# Fitting a minibinder to a molybdenum cofactor guanylyltransferase

The target is a probable molybdenum cofactor guanylyltransferase from Chloroflexota, possibly one domain of it. Its site combines a helical stretch near the C-terminus with neighboring loops, which our 63-residue minibinder meets mainly through its second helix.

Target: MTQKTQERQHTSENHISGIILAGGLSKRLGRDKSIEPIENQTLLSRIHKKLLQITNDITVVVNTEEKARKIPICNIKIVLDQYPNCGSLGGIFTGLNHAQQNWSLVVACDMPFINTKLIEKMIELRTGHDAVVPYLDDFPEPTHALYSKKCLPHIKKYLDKNQLKISNFFKEVNIKKLNNQIIKKHDPDLLSFFNINNEKDLAIAKQILNLKSNN

Starting binder: DLAEKALESFIEILEDKLDKVLDSSDSDSEDGSDLVRVLRIALVIAKLMLYRLERKAYRKRVY

The predicted pose of the binder on its target:
């Protein structure tokens, strides 16, 4: 019993859920690039495909039924944010409630270059903690992080107070922080944390995708 | 600021070189195709470096 159970617990990223925060991709773009095709795939579908390498339990959190209807991915679980005007904190709360597993990876839809090697390291580090959060240059990356359901009551407290900065609840739970050294060891190019906020960022993303498609 | 300006200038130099290679009749050769690939990779790396410098400066200002 114990030997076989421990061996199964040491295999890969079983028992992790995925949450994609798909509310409000940049107003500065004037359109929602998460659901527009870029080189035959949307940003959202690219993230979804990457997460399928880690888990089959993936929830996309959106703010409106209109966006839910526009998502061009078949057979994907889409839920409406229970706190639709509370930014990413509401999305994290909603996603964790719908996740089948105790632990979930949360990724923003504007970060299309997530790295499975870094994610696997983050999953390994979850033991004994309530969340695993990268701190790049001493700033938290809360929309590329692992959260357990133990975070839910603390998140709800801040949602109810309308205090919407994600990191506000971090002081109330046991956080494992990843510093620059650990992050760069598993993601040397730091592509996991590239956000698409404007047209300049989108152009860079297209150039990256072009280099990869020349296979 | 000084590092950002140096990187912006380097990106402009690489873009100019890439444009000249692409306009050249030799761009279809094996050596020209390799040079195009190297220049495209170098440009992405440089632009990512600039992106990170700008983001770090912004976050220091607002946090």

All structures and binding outcomes here are computed predictions, not laboratory measurements. Each candidate is compared with the current lead, initially the starting binder. Residues numbered up to 63 are the binder's, and higher numbers are the target's.

## Along helix 2

What does K47I/E54S/R59Q do? Lys47 rests on target Ile204 and hydrogen-bonds to Gln207. Glu54 pairs with Lys200, while Arg59 lies against Phe139, bonds to the Pro140 backbone and pairs with Glu141.

Prediction: The modelled interface deteriorates sharply, leaving no reliable binding geometry. Removing the charges behind both salt bridges may be responsible.

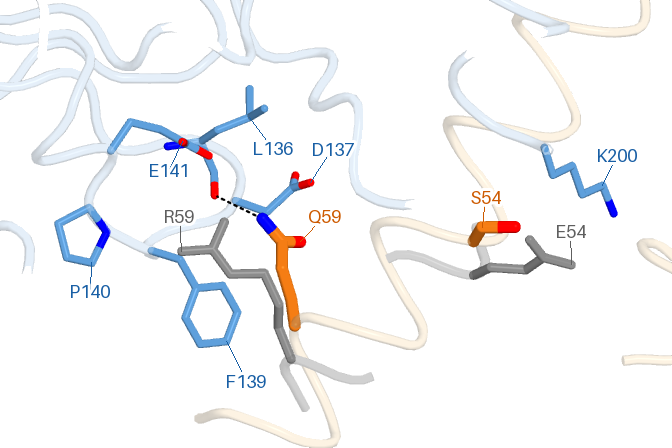
R59Q and E54S near target Phe139, Glu141 and Lys200, with old side chains gray, new ones orange and target residues blue. Dashes in these pictures mark polar contacts in a single prediction; some don't hold up in repeat predictions, and the text doesn't count them.

How does R37Q/L48K/L50I fare? Arg37 and Leu50 only graze the target, whereas Leu48 nestles among Leu191, Phe194, Ile204 and Ile208.

Prediction: The modelled interface deteriorates severely, and the binder's placement becomes uncertain. A charged lysine in that hydrophobic cluster is the likeliest cause.

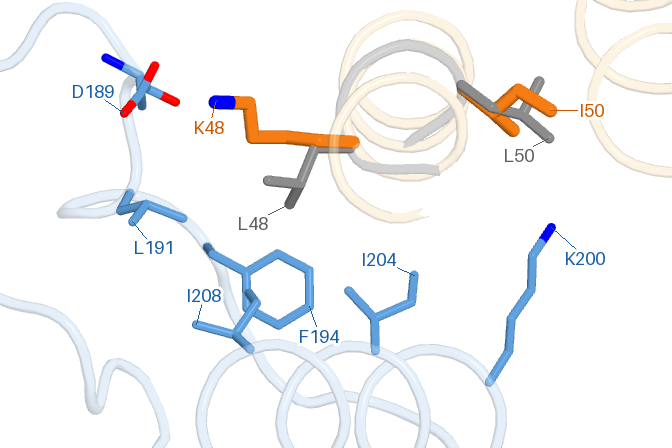
L48K and L50I, overlaid on the lead's pose, near target Leu191, Phe194, Ile204 and Ile208.

What about K47R/L50Y/K56R? Lys47 contacts Ile204 and Gln207, Leu50 brushes Lys200, and Lys56 leans on Asp137.

Prediction: The modelled interface deteriorates. Arg47 keeps both contacts, Tyr50 remains peripheral, and Arg56 even gains a salt bridge to Asp137, so the contacts do not explain the decline.

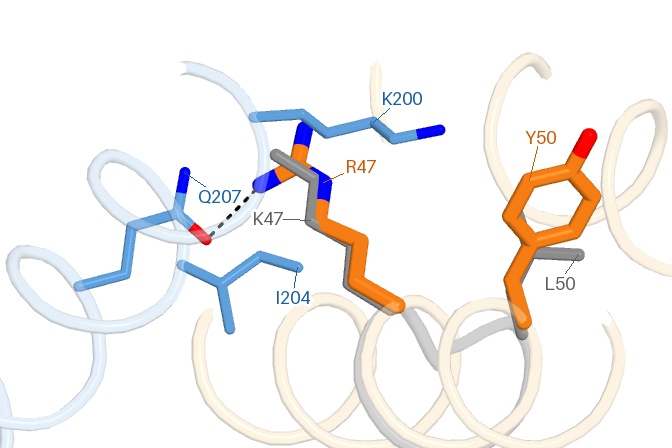
K47R and L50Y beside target Lys200, Ile204 and Gln207.

What follows from Y51H/R52F/R55H? Tyr51 touches Phe194 and Asp201 and bonds to the Asn195 backbone. Arg52 touches Leu190 and bonds to the Asp189 backbone. Arg55 engages Glu141 and the Phe193 backbone.

Prediction: Here the modelled interface deteriorates. His51 bonds to Asn195 and Asp201, and Phe52 meets Leu190, Phe193 and Phe194, but His55 loses both of arginine's partners. Arg59 also slips off Phe139 and Pro140, and Leu48 off Ile208. These losses plausibly outweigh the gains.

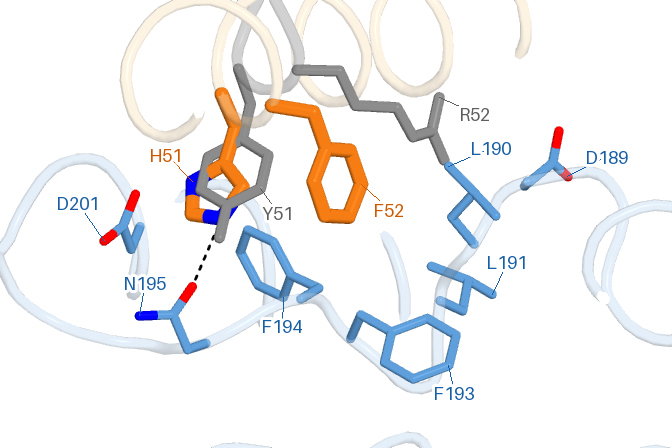
Y51H and R52F among target Leu190, Phe193, Phe194, Asn195 and Asp201.

## Facing the target's loops

Where does L50D/R52N/R59V lead? Leu50 skims Lys200, Arg52 reaches Asp189 and Leu190, and Arg59 spans Phe139 to Glu141.

Prediction: The modelled interface deteriorates drastically, with no dependable fit. Valine cannot supply arginine's polar bonds, and aspartate and asparagine may also weaken the helix.

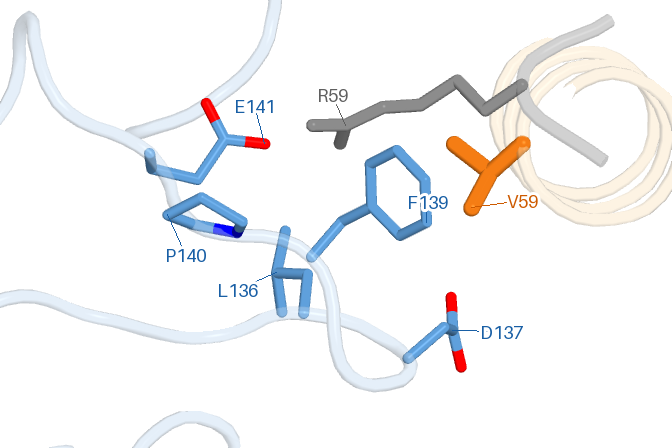
R59V beside target Phe139, Pro140 and Glu141.

How does Y51N/R59K/Y63T compare? Tyr51 contacts Phe194, Asn195 and Asp201. Arg59 and Tyr63 share Phe139, with Arg59 also bonding to Pro140 and Glu141, and Tyr63 touching Lys165.

Prediction: No convincing arrangement emerges, and the modelled interface deteriorates markedly. Position 59 stays positive, but losing two aromatic rings and arginine's branched tip probably costs packing and hydrogen bonds.

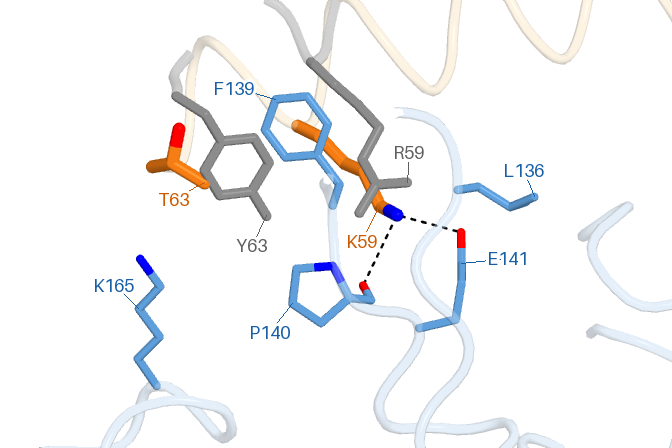
R59K and Y63T near target Phe139, Glu141 and Lys165.

What happens with L50I/Y51R/R52K? Leu50 is marginal, Tyr51 covers Phe194 and Asp201, and Arg52 meets Asp189 and Leu190.

Prediction: The modelled interface deteriorates steeply, and the docking is unresolved. Arginine could in principle pair with Asp201, but may be a poor substitute for a ring against Phe194.

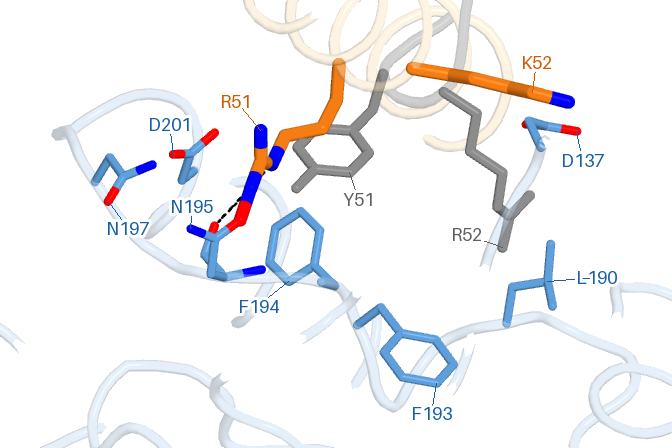
Y51R and R52K near target Leu190, Phe194 and Asp201.

And L48I/L50N/E54W? Leu48 sits in the hydrophobic cluster around Phe194, Leu50 grazes Lys200, and Glu54 forms a salt bridge with that lysine.

Prediction: A large deterioration leaves the modelled interface undefined. Isoleucine branches nearer the backbone than leucine and may fit the cluster badly, though bulky Trp54 or helix-weakening Asn50 could also be responsible.

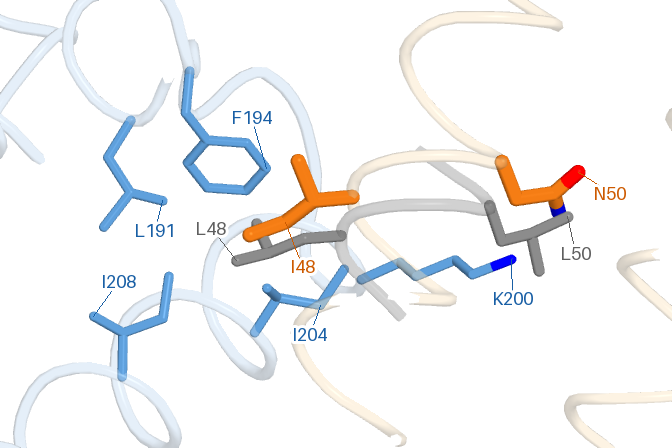
L48I and L50N near target Leu191, Phe194, Lys200 and Ile204.

What is the effect of R55Y/K56H/K60S? Arg55 bonds to Glu141 and the Phe193 backbone, Lys56 touches Asp137, and Lys60 just reaches Phe139.

Prediction: The modelled interface deteriorates badly, without a trustworthy placement. Stripping three positive charges beside an acidic loop probably weakens the attraction.

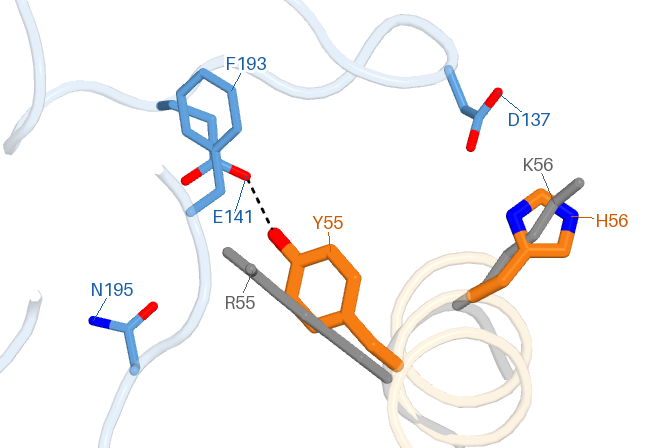
R55Y and K56H near target Asp137, Glu141 and Phe193.

## Around target Leu211 and Phe193

How does V44Q/R52K/R55Q turn out? Val44 sits against Gln207, Ile208 and Leu211. Arg52 contacts Asp189 and Leu190, and Arg55 contacts Glu141 and Phe193.

Prediction: Again the modelled interface deteriorates greatly, and the binder finds no clear position. Glutamine likely suits neither the nonpolar surface at 44 nor the charge pairing at 55.

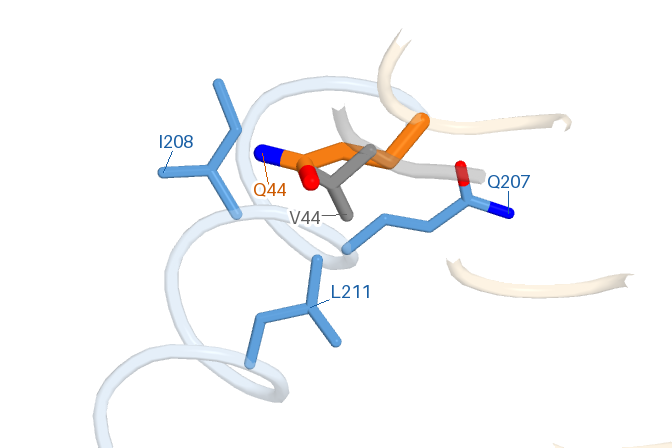
V44Q beside target Gln207, Ile208 and Leu211.

What does R37Y/R40K/R52H bring? Arg37 and Arg40 scarcely reach Asn214 and Leu211, respectively. Arg52 touches Leu190 and bonds to the Asp189 backbone.

Prediction: The modelled interface improves, and this candidate becomes the current lead. Tyr37 and Lys40 both settle onto Leu211. His52 bonds to the Leu190 backbone and rests against Leu190 and Phe193, although Tyr51 loses Asp201. Better coverage of two hydrophobic patches may explain the gain, but no single mutation can be credited.

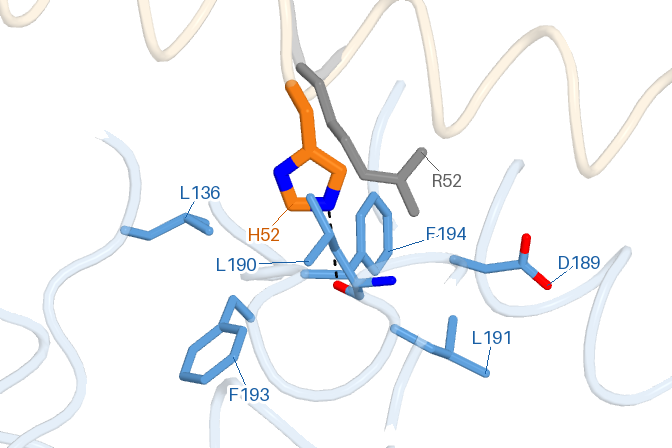
R52H among target Asp189, Leu190, Phe193 and Phe194.

What comes of Y37K/V44L/R59S? Tyr37 and Val44 share Leu211, Val44 also meets Gln207 and Ile208, and Arg59 holds Phe139 through Glu141.

Prediction: The modelled interface deteriorates heavily, with no credible complex. Leucine may crowd valine's space, while the other mutations remove a ring at one end and a salt-bridging charge at the other.

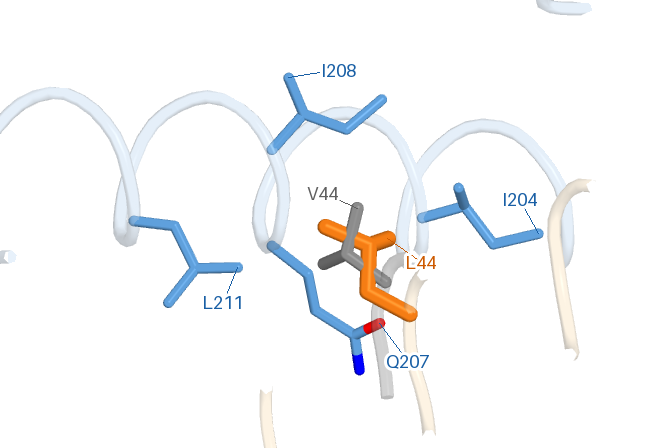
V44L near target Ile204, Gln207, Ile208 and Leu211.

How about S9R/H52F/R55K? Ser9, in helix 1, has no lasting target contact. His52 contacts Leu190 and Phe193, and Arg55 pairs with Glu141.

Prediction: The modelled interface improves, making this the current lead. Phe52 trades histidine's hydrogen bond for broader packing against Leu136, Leu190, Phe193 and Phe194. Lys55 keeps Glu141 and regains the Phe193 backbone bond, Tyr51 recovers Asp201, and Arg9 stays clear of the target. Phe52 also appeared in Y51H/R52F/R55H, so any benefit may depend on keeping Tyr51 and a positive charge at 55.

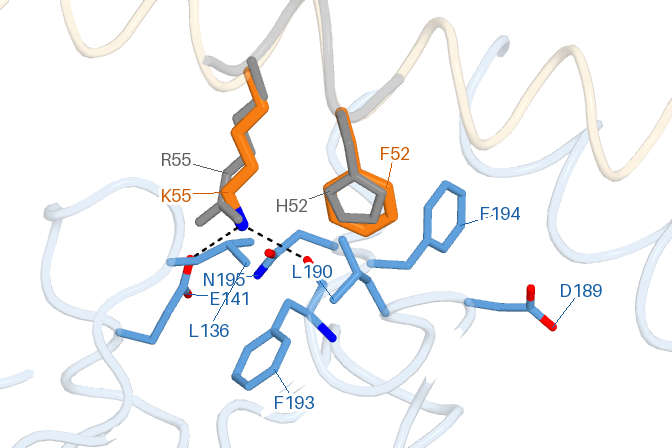
H52F and R55K among target Leu136, Glu141, Leu190, Phe193 and Phe194.

## The outer surface and the Gln207 contact

What does D1N/K5E/D26E do? Asp1, Lys5 and Asp26 make no persistent contact with the target.

Prediction: The modelled interface is essentially unchanged, and the current lead stays. The new side chains also remain out of contact, which probably explains the tie. Elsewhere, Lys55 gains a bond to Asn195, while Lys40 loses Leu211 and Tyr51 loses Asp201.

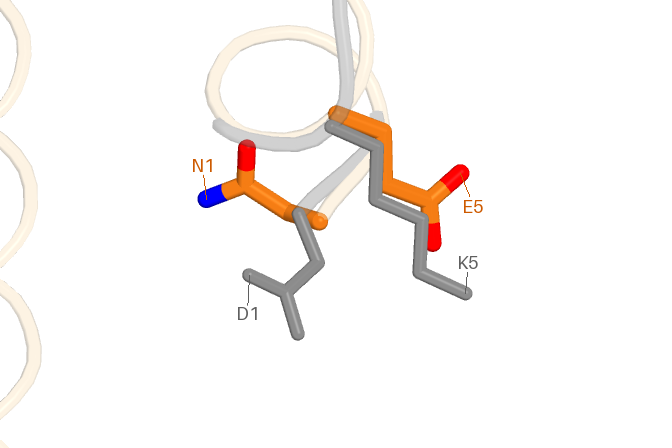
D1N and K5E, with no target residue near enough to draw.

And what of L22Q/S33Q/K47Q? Leu22 and Ser33 lack steady target contacts, while Lys47 touches Ile204 and bonds to Gln207.

Prediction: The modelled interface holds about level, so the lead is retained. Gln22 and Gln33 stay uninvolved, and Gln47 preserves both contacts, suggesting that charge is dispensable there. Val44 gains Ile208, and the Glu54 salt bridge disappears without an evident net cost.

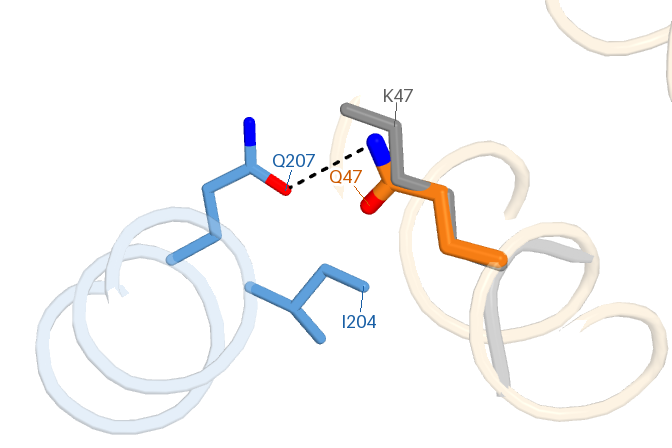
K47Q beside target Ile204 and Gln207.

## The whole interface

The best design carries S9R/R37Y/R40K/R52F/R55K relative to the start. Its modelled interface is better than the original's and is predicted with confidence.

Final binder: DLAEKALERFIEILEDKLDKVLDSSDSDSEDGSDLVYVLKIALVIAKLMLYFLEKKAYRKRVY

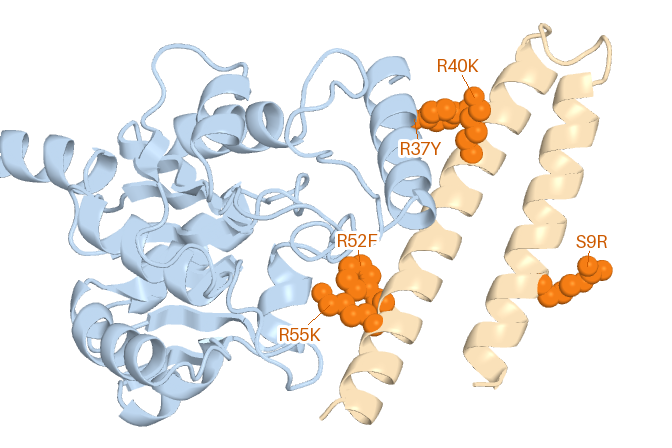
The final complex, with the target pale blue, the binder pale orange and side chains differing from the start as orange spheres.

Because every candidate changes three positions, single-position preferences are inferences. The predictions favor a nonpolar stripe along the binder's second helix. Tyr37, Ile41 and Val44, helped by Lys40, cover target Leu211, and Leu48 meets Leu191, Phe194 and Ile208. Tyr51 lies against Phe194 while bonding to Asn195, and Phe52 covers the patch around Leu190 and Phe193.

They also favor long, positive side chains facing target Glu141: lysine or arginine at 55, and arginine at 59, which additionally engages Phe139 and Pro140. Lysine or glutamine serves at 47, and the tested positions away from the interface appear tolerant.

On these predictions, avoid polar or reshaped side chains at 44 and 48, losing Tyr51, neutralizing 55 or replacing Arg59. Every candidate making such a change has a poorer modelled interface.